# Substitutions in a minibinder against a Nostocales S-layer protein

The target was an S-layer family protein from Nostocales.

Target sequence: MKQLVSQSLVGMAGATFLVCLSQPLMALVPNNVGVILNSGSTNTIGYRIYVSPKGEANYVDGNGSGKGKLPEKLTNRFFRDLKAAEPLSDLPVKPNCVKSTSFGTTTTVSLGGQQSTDISCPGNAKARRLDNDAIAIAKALKVTNVPNSKGKPLPPQNF

Starting minibinder sequence: DKKEEVLKVVKSFIQNPEEYEKFRKKPEKERQEFLEEIRKVLKEGNVSQEERYMLVLMDFLISQ

A model of the two together, with the target as the first chain:
């Protein structure tokens, strides 16, 4: 019976294929590691930050990549706010969140394989707290949106 | 200077967590040698932003 529904397998194979593009990074990230992802824009280079519960962080931005140690208070607040906001994908986005076509970015946070909505458009207090946490973490690591000169590669930072 | 070999291995670990679990069980010296190869590739800087994301994740995981 189930071997005779090959047309259904085409649909399932398509869904599996799309999920594979998003899952490899999620499969390796331990459940207790937080991830901050900023998309960048046409004119700015995005960034990504991995954060352990101990406050160890590795990052990539338009200036390169590196590592740092976050204050314990900020780290604990970030993980508390992540847990309180689960399921992260259900966080509301504020209506009429207007962004510049060329400079607007999105920011998401992830924990345990769950990825948030764009918290830079926070639709409730939980999303706003996470946005504030992400901004504070980026500032502590000196991570920022670096202007993109149309594909000109930026020099790497020392690790 | 074996950027392509390092990237191939890192991509394999990301796509196949079982291979990464085998790597985690290797002697610390061997794991640290691979970590240094990752950092060498990062320092030499001729990698795309997506490649940097993968390399930096792997550095983070090995360093845990």
């Amino acid at each position: 019976m189930k071997q005779l529904v090959s047309q259904s397998l085409v649909g399932m194979a398509g869904a599996t294929f799309l999920v594979c593009l998003s899952q490899p990074l999620m499969a390796l990230v331990p459940n207790n590691v937080g991830v901050i992802l900023n998309s960048g824009s046409t004119n700015t280079i995005g960034y990504r930050i991995y954060v352990s519960p101990k406050g160890e962080a590795n990052y990539v931005d338009g200036n390169g990549s590196g590592k740092g140690k976050l204050p314990e208070k900020l780290t604990n607040r970030f993980f508390r706010d992540l847990k309180a906001a689960e399921p992260l994908s259900d966080l509301p986005v504020k209506p009429n969140c207007v962004k510049s076509t060329s400079f607007g970015t999105t920011t998401t946070v992830s924990l345990g394989g769950q990825q948030s909505t764009d918290i830079s458009c926070p639709g409730n207090a939980k999303a706003r707290r996470l946005d504030n946490d992400a901004i504070a973490i980026a500032k502590a690591l000196k991570v920022t949106n670096v202007p993109n000169s149309k594909g000109k590669p930026l020099p790497p930072q020392n690790f | 200077d074996k950027k392509e070999e390092v990237l191939k291995v890192v991509k394999s670990f990301i796509q196949n967590p079982e291979e990464y679990e085998k790597f985690r069980k290797k002697p610390e010296k061997e794991r640290q040698e691979f970590l240094e190869e990752i950092r060498k590739v990062l320092k030499e800087g001729n990698v795309s932003q997506e490649e940097r994301y993968m390399l930096v994740l792997m550095d983070f995981l090995i360093s845990q």

Every structure and binding outcome here was computed, with no laboratory measurement behind it.

## Round 1: L42→F + L57→K

L42→F + L57→K was predicted to be very harmful and was dropped. In the starting binder, L42 on helix 3 lay against target F159, and L57 on helix 4 against target L25, V29 and Y50. The variant could not be placed reliably. Burying a charged lysine among nonpolar groups is a plausible cause, although the bulkier phenylalanine may have contributed.

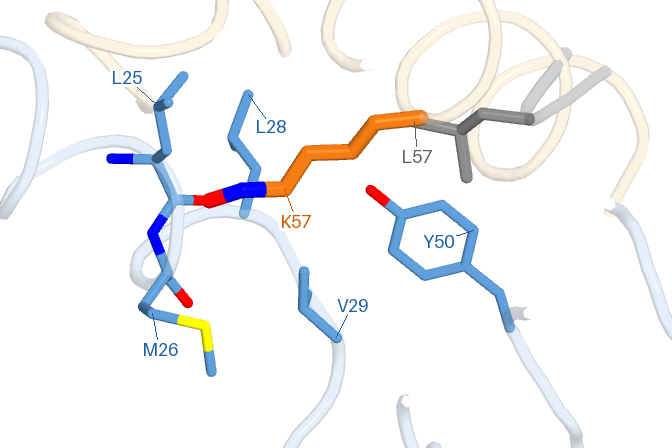
Binder L57→K, with the old side chain gray, the new one orange, and target L25, L28, V29 and Y50 blue. In every panel, a dashed line is a polar contact in that particular model; some don't hold up in repeat predictions, and the text doesn't count them.

## Round 2: Y53→T + L57→A

Y53→T + L57→A left predicted binding about the same, so the starting design stayed. On helix 4, binder Y53 had rested on target R48 and V60 and made a backbone hydrogen bond with target Y50; threonine only grazed R48 and V60. Binder A57 retained contact with target Y50 alone. Neither large side chain appeared essential.

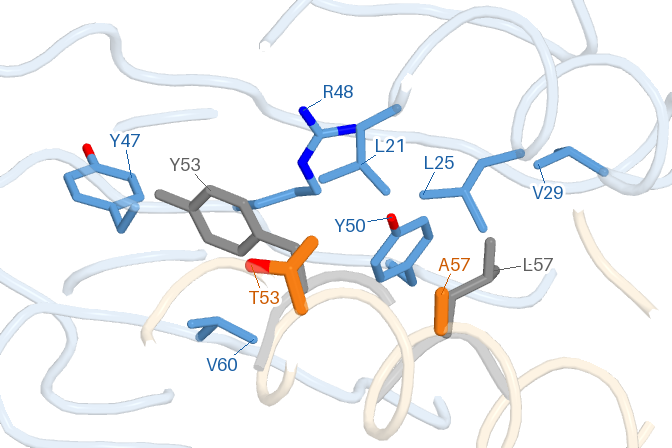
Binder Y53→T + L57→A beside target L25, V29, R48, Y50 and V60.

## Round 3: R39→E + M54→H

The calculation favored R39→E + M54→H, and both were kept. Binder R39 on helix 3 had held a positive charge near target K67. Glutamate replaced that repulsion with a salt bridge, and binder D59 also paired with K67 while leaving target F159. Binder position 54 had no steady contact before or after, making the charge reversal the likelier explanation, though it was not tested alone.

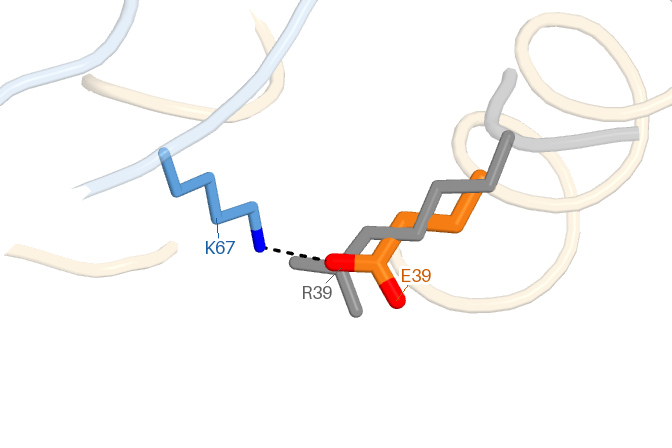
Binder R39→E beside target K67.

## Round 4: E28→K + Q49→R

With E28→K + Q49→R, the variant ranked higher and became the best design so far. Binder Q49 on helix 4 had only brushed target I45, V60 and D61, whereas the longer arginine donated a hydrogen bond to the D61 backbone. Binder R52 also gained a hydrogen bond to target S65, while binder L57 lost target V29. Position 28 on binder helix 3 made no lasting contact in either form, and its share was unclear.

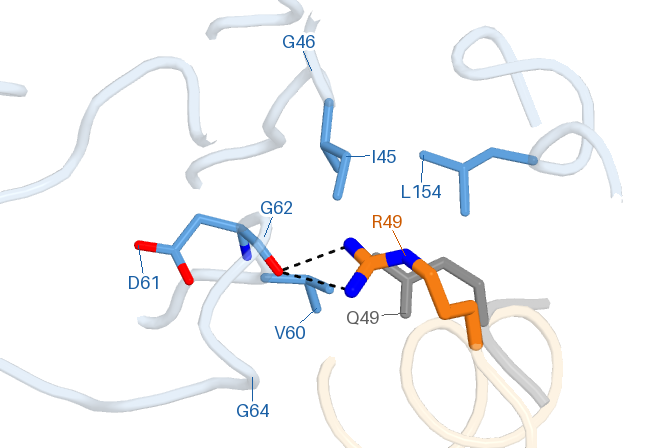
Binder Q49→R near target I45, G46, V60 and D61.

## Round 5: R49→M

R49→M was predicted to weaken binding, so arginine remained. Methionine lay against target V60 and P155, but its side chain could not hydrogen-bond to the target D61 backbone. The bond from binder R52 to target S65 also disappeared. This single substitution suggested that nonpolar contact did not make up for arginine's polar tip.

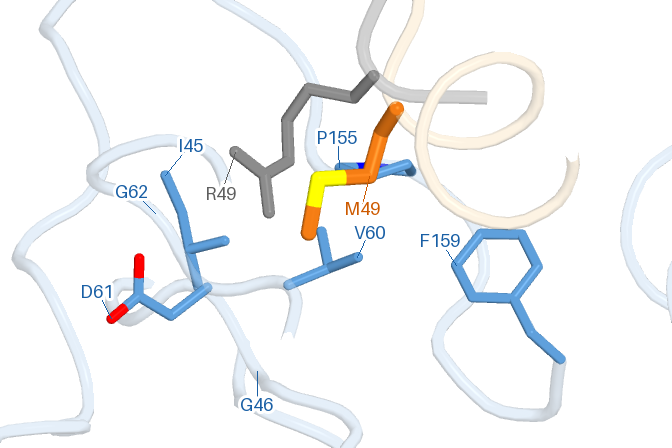
Binder R49→M near target V60, D61 and P155.

## Round 6: Y53→E

Predicted binding was stronger with Y53→E, which was carried forward. Tyrosine had leaned on target R48 and V60. Glutamate preserved the V60 contact and formed a salt bridge with R48, while binder R49 also settled against V60. Complementing the target's positive charge apparently offered more than covering it with a ring, even though binder Y20 lost touch with target L28.

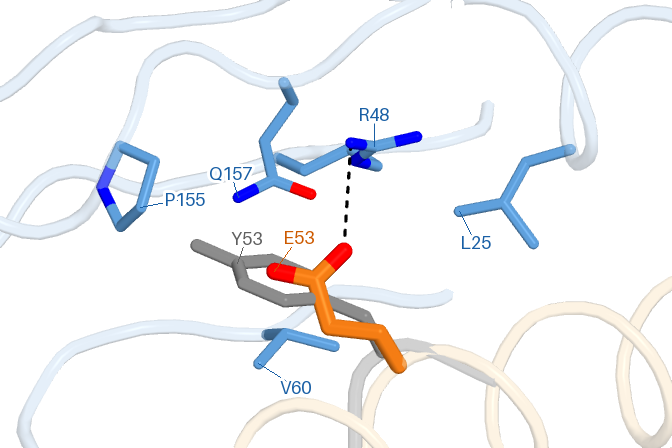
Binder Y53→E beside target R48 and V60.

## Round 7: F60→G

F60→G ranked far lower than the best design so far and was discarded. The phenylalanine on binder helix 4 had nestled among target V33, Y50, V51, S52 and N58; with glycine, no dependable binding arrangement emerged. Removing the ring probably emptied a central part of the interface, and glycine's flexibility may also have loosened the helix.

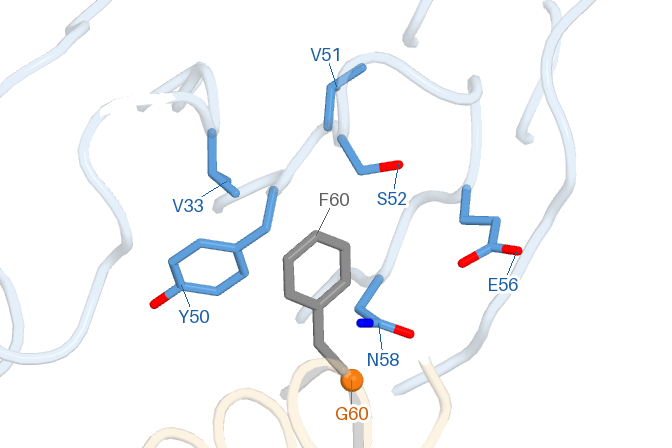
Binder F60→G among target V33, Y50, V51, S52 and N58.

## Round 8: R49→N + M58→N

R49→N + M58→N was disfavored by the calculation and set aside. Binder N49 hydrogen-bonded to the backbone of target P153, giving up arginine's contacts with target V60 and D61. Binder N58 lost methionine's faint contact with target L28, and binder R52 again lost its bond to target S65. Asparagine may have been too short to stand in for arginine, but the two substitutions were not separated.

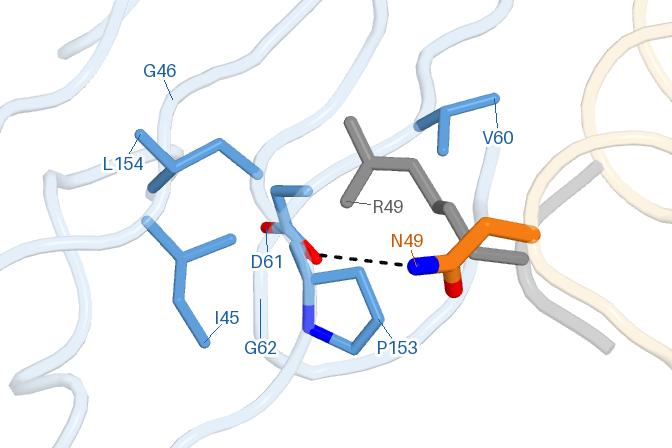
Binder R49→N near target V60, D61 and P153.

## Round 9: R52→Y + E53→L

Predicted binding was much weaker after R52→Y + E53→L, and neither was retained. On helix 4, binder Y52 still touched target G64 and S65 but lacked arginine's hydrogen bond to S65 and its contact with target V60. Binder L53 met target R48, V60 and F159 without a salt bridge. Binder D59 also lost its bond to target N58. Trading polar partnerships for nonpolar contact probably explained the decline.

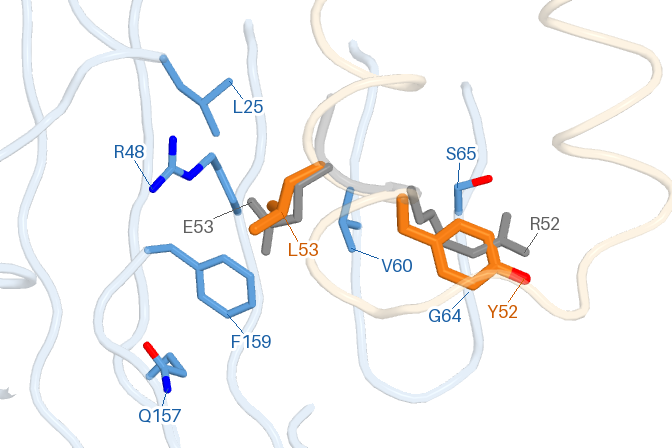
Binder R52→Y + E53→L near target R48, V60, G64, S65 and F159.

## Round 10: V56→W + L57→M

The calculation strongly disfavored V56→W + L57→M, leaving the best design so far unchanged. Binder V56 on helix 4 had fitted against target strand residues Y50, N58, Y59 and V60, with binder L57 against target L25 and Y50. The variant's placement was too uncertain to read contacts from. Tryptophan may have overcrowded the valine's space, although a cost from methionine could not be excluded.

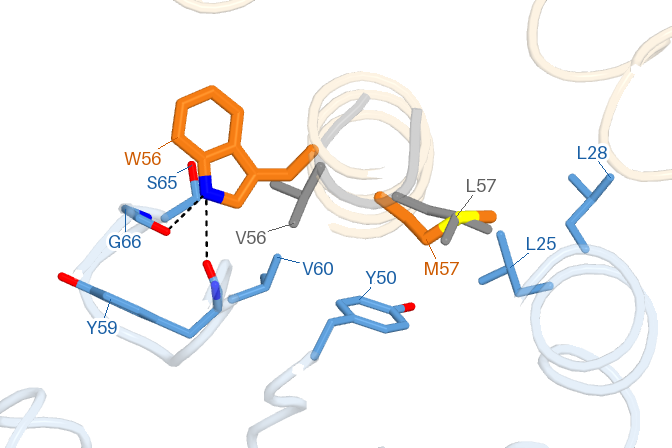
Binder V56→W + L57→M near target L25, Y50, Y59 and V60.

## Round 11: E53→S + L61→F

E53→S + L61→F was predicted to weaken binding greatly and was rejected. Serine kept contact with target V60 but forfeited the salt bridge to target R48. Near the end of helix 4, binder L61 had touched target L28 and P30; phenylalanine additionally reached target V29, Y50 and F159. However, the binder shifted, and its E39 parted from target K67. The broader contact evidently did not compensate for these disruptions.

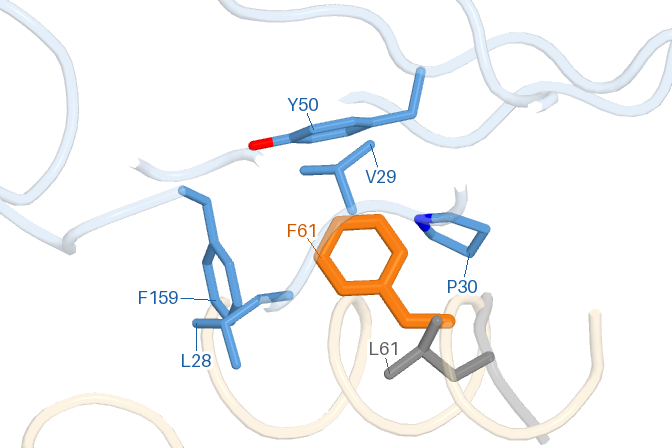
Binder L61→F beside target L28, V29, P30, Y50 and F159.

## Round 12: H54→Y

H54→Y was predicted to be harmless but no real gain, so histidine stayed. Either ring, projecting from binder helix 4, rested on target L25, which may explain the tie. Binder R49 lost its hydrogen bond to target D61 without an evident penalty, a reason not to read too much into any single modelled bond.

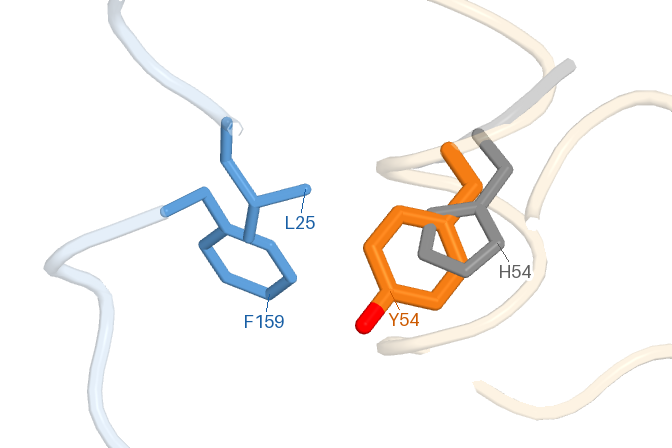
Binder H54→Y near target L25 and F159.

## Round 13: V41→I + M58→I

V41→I + M58→I was predicted to be helpful, and both were adopted. Binder position 41 on helix 3 had no steady target contact, and position 58 on helix 4 only skimmed target L28, before and after. Binder Y20 and L57 gained contact with L28 as binder I14 lost it. These contacts did not clearly explain the gain; altered packing within the binder was one possibility.

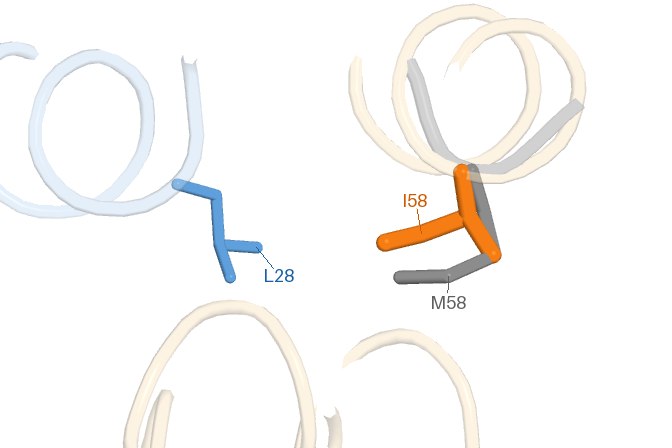
Binder M58→I beside target L28.

## Round 14: E39→R + R49→L

The variant carrying E39→R + R49→L ranked lower and was not kept. Binder R39 again faced the like charge of target K67, which lost its salt bridges to binder positions 39 and 59. Binder R49 had been hydrogen-bonding to the backbones of target G46 and D61, whereas leucine merely grazed target V60. New contacts with target F159 and L154 apparently could not offset the polar losses.

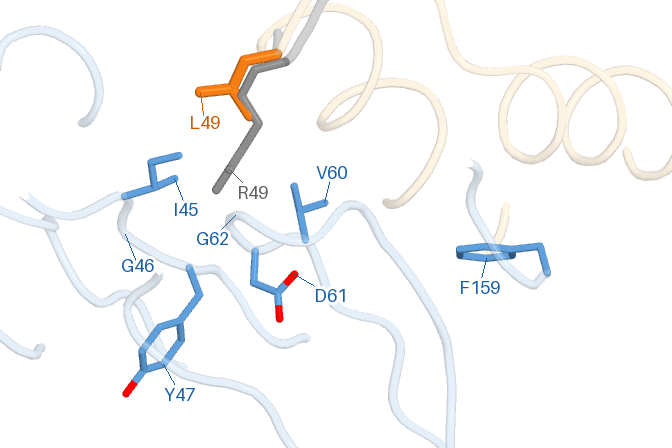
Binder R49→L near target G46, V60 and D61.

## Round 15: R49→L + F60→L

R49→L + F60→L made predicted binding far weaker and was dropped. Binder L49 again lacked the backbone hydrogen bonds. Binder L60 touched target P30, Y50 and N58 but missed target V33, V51 and S52, which the ring had covered. The decline exceeded that of round 14, which shared R49→L, suggesting that leucine was a poor replacement for the broad, flat phenylalanine.

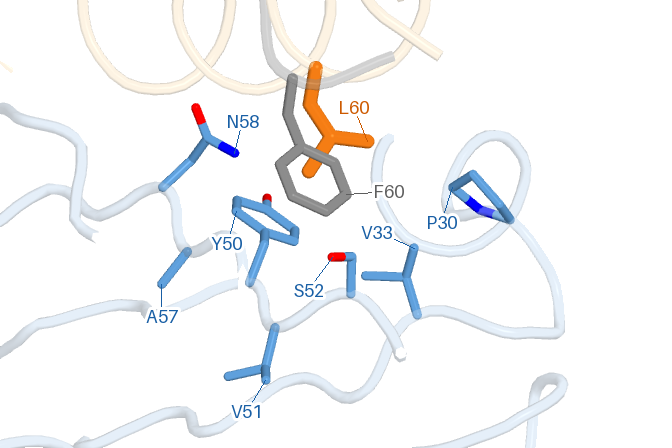
Binder F60→L among target P30, V33, Y50, V51, S52 and N58.

## Round 16: L57→Y + D59→Y

L57→Y + D59→Y was heavily disfavored by the calculation and went no further. Binder Y57 kept leucine's partners, added target V29 and hydrogen-bonded to the target L25 backbone. Also on helix 4, binder Y59 hydrogen-bonded to target K67, replacing aspartate's salt bridge there and its bond to target N58. The binder moved on the target, so both added bulk and lost charge were plausible causes.

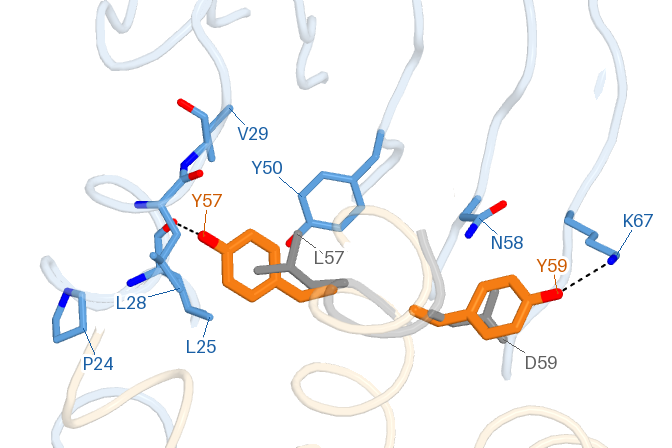
Binder L57→Y + D59→Y near target L25, V29, Y50, N58 and K67.

## Round 17: H54→W + V56→N

H54→W + V56→N ranked much lower and was discarded. Binder W54 lost histidine's light contact with target L25. Binder N56 made a backbone hydrogen bond with target N58 and a hydrogen bond to target S65, in place of valine's fit against target Y50, N58 and V60. Burying an amide carries a cost in shed water, and position 54 had tolerated tyrosine, so V56→N was the likelier, though unproven, cause.

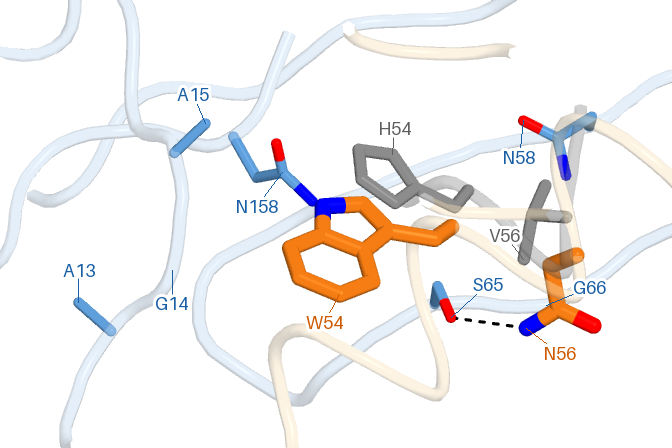
Binder H54→W + V56→N with target N58, S65 and G66.

## What this target wants from a binder

The best design overall came from round 13 and carried E28→K + R39→E + V41→I + Q49→R + Y53→E + M54→H + M58→I. It ranked far higher than the start, and its interface was predicted with confidence.

Final sequence: DKKEEVLKVVKSFIQNPEEYEKFRKKPKKERQEFLEEIEKILKEGNVSREEREHLVLIDFLISQ

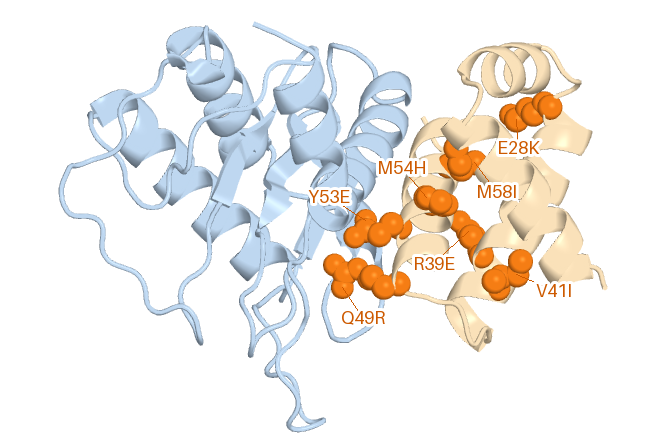
The final complex, with the target pale blue, the binder pale orange, and side chains that differ from the start as orange spheres.

The predictions favored an interface carried mainly by binder helix 4. At its center were an aromatic F60 against target V33, Y50, V51, S52 and N58, and a compact, nonpolar V56 against target Y50, N58 and V60. Binder L57 and L61, helped by I14, P17 and Y20, covered the nonpolar patch around target L25 and L28, although position 57 tolerated alanine alongside Y53→T.

Around that center, the predictions favored matched polar groups: acidic binder residues at 39 and 59 for target K67, and at 53 for target R48. They also favored long hydrogen-bond donors, with binder R49 reaching the backbone of target G46 and D61, and binder R52 reaching target S65.

The calculation disfavored shrinking binder F60 or replacing binder R49. Paired substitutions, where blame was less certain, also argued against positive charge at binder positions 39 and 57, a bulky or polar residue at 56, and larger rings at 57, 59 or 61. Extra contact generally did not improve predicted binding when salt bridges were lost along the way.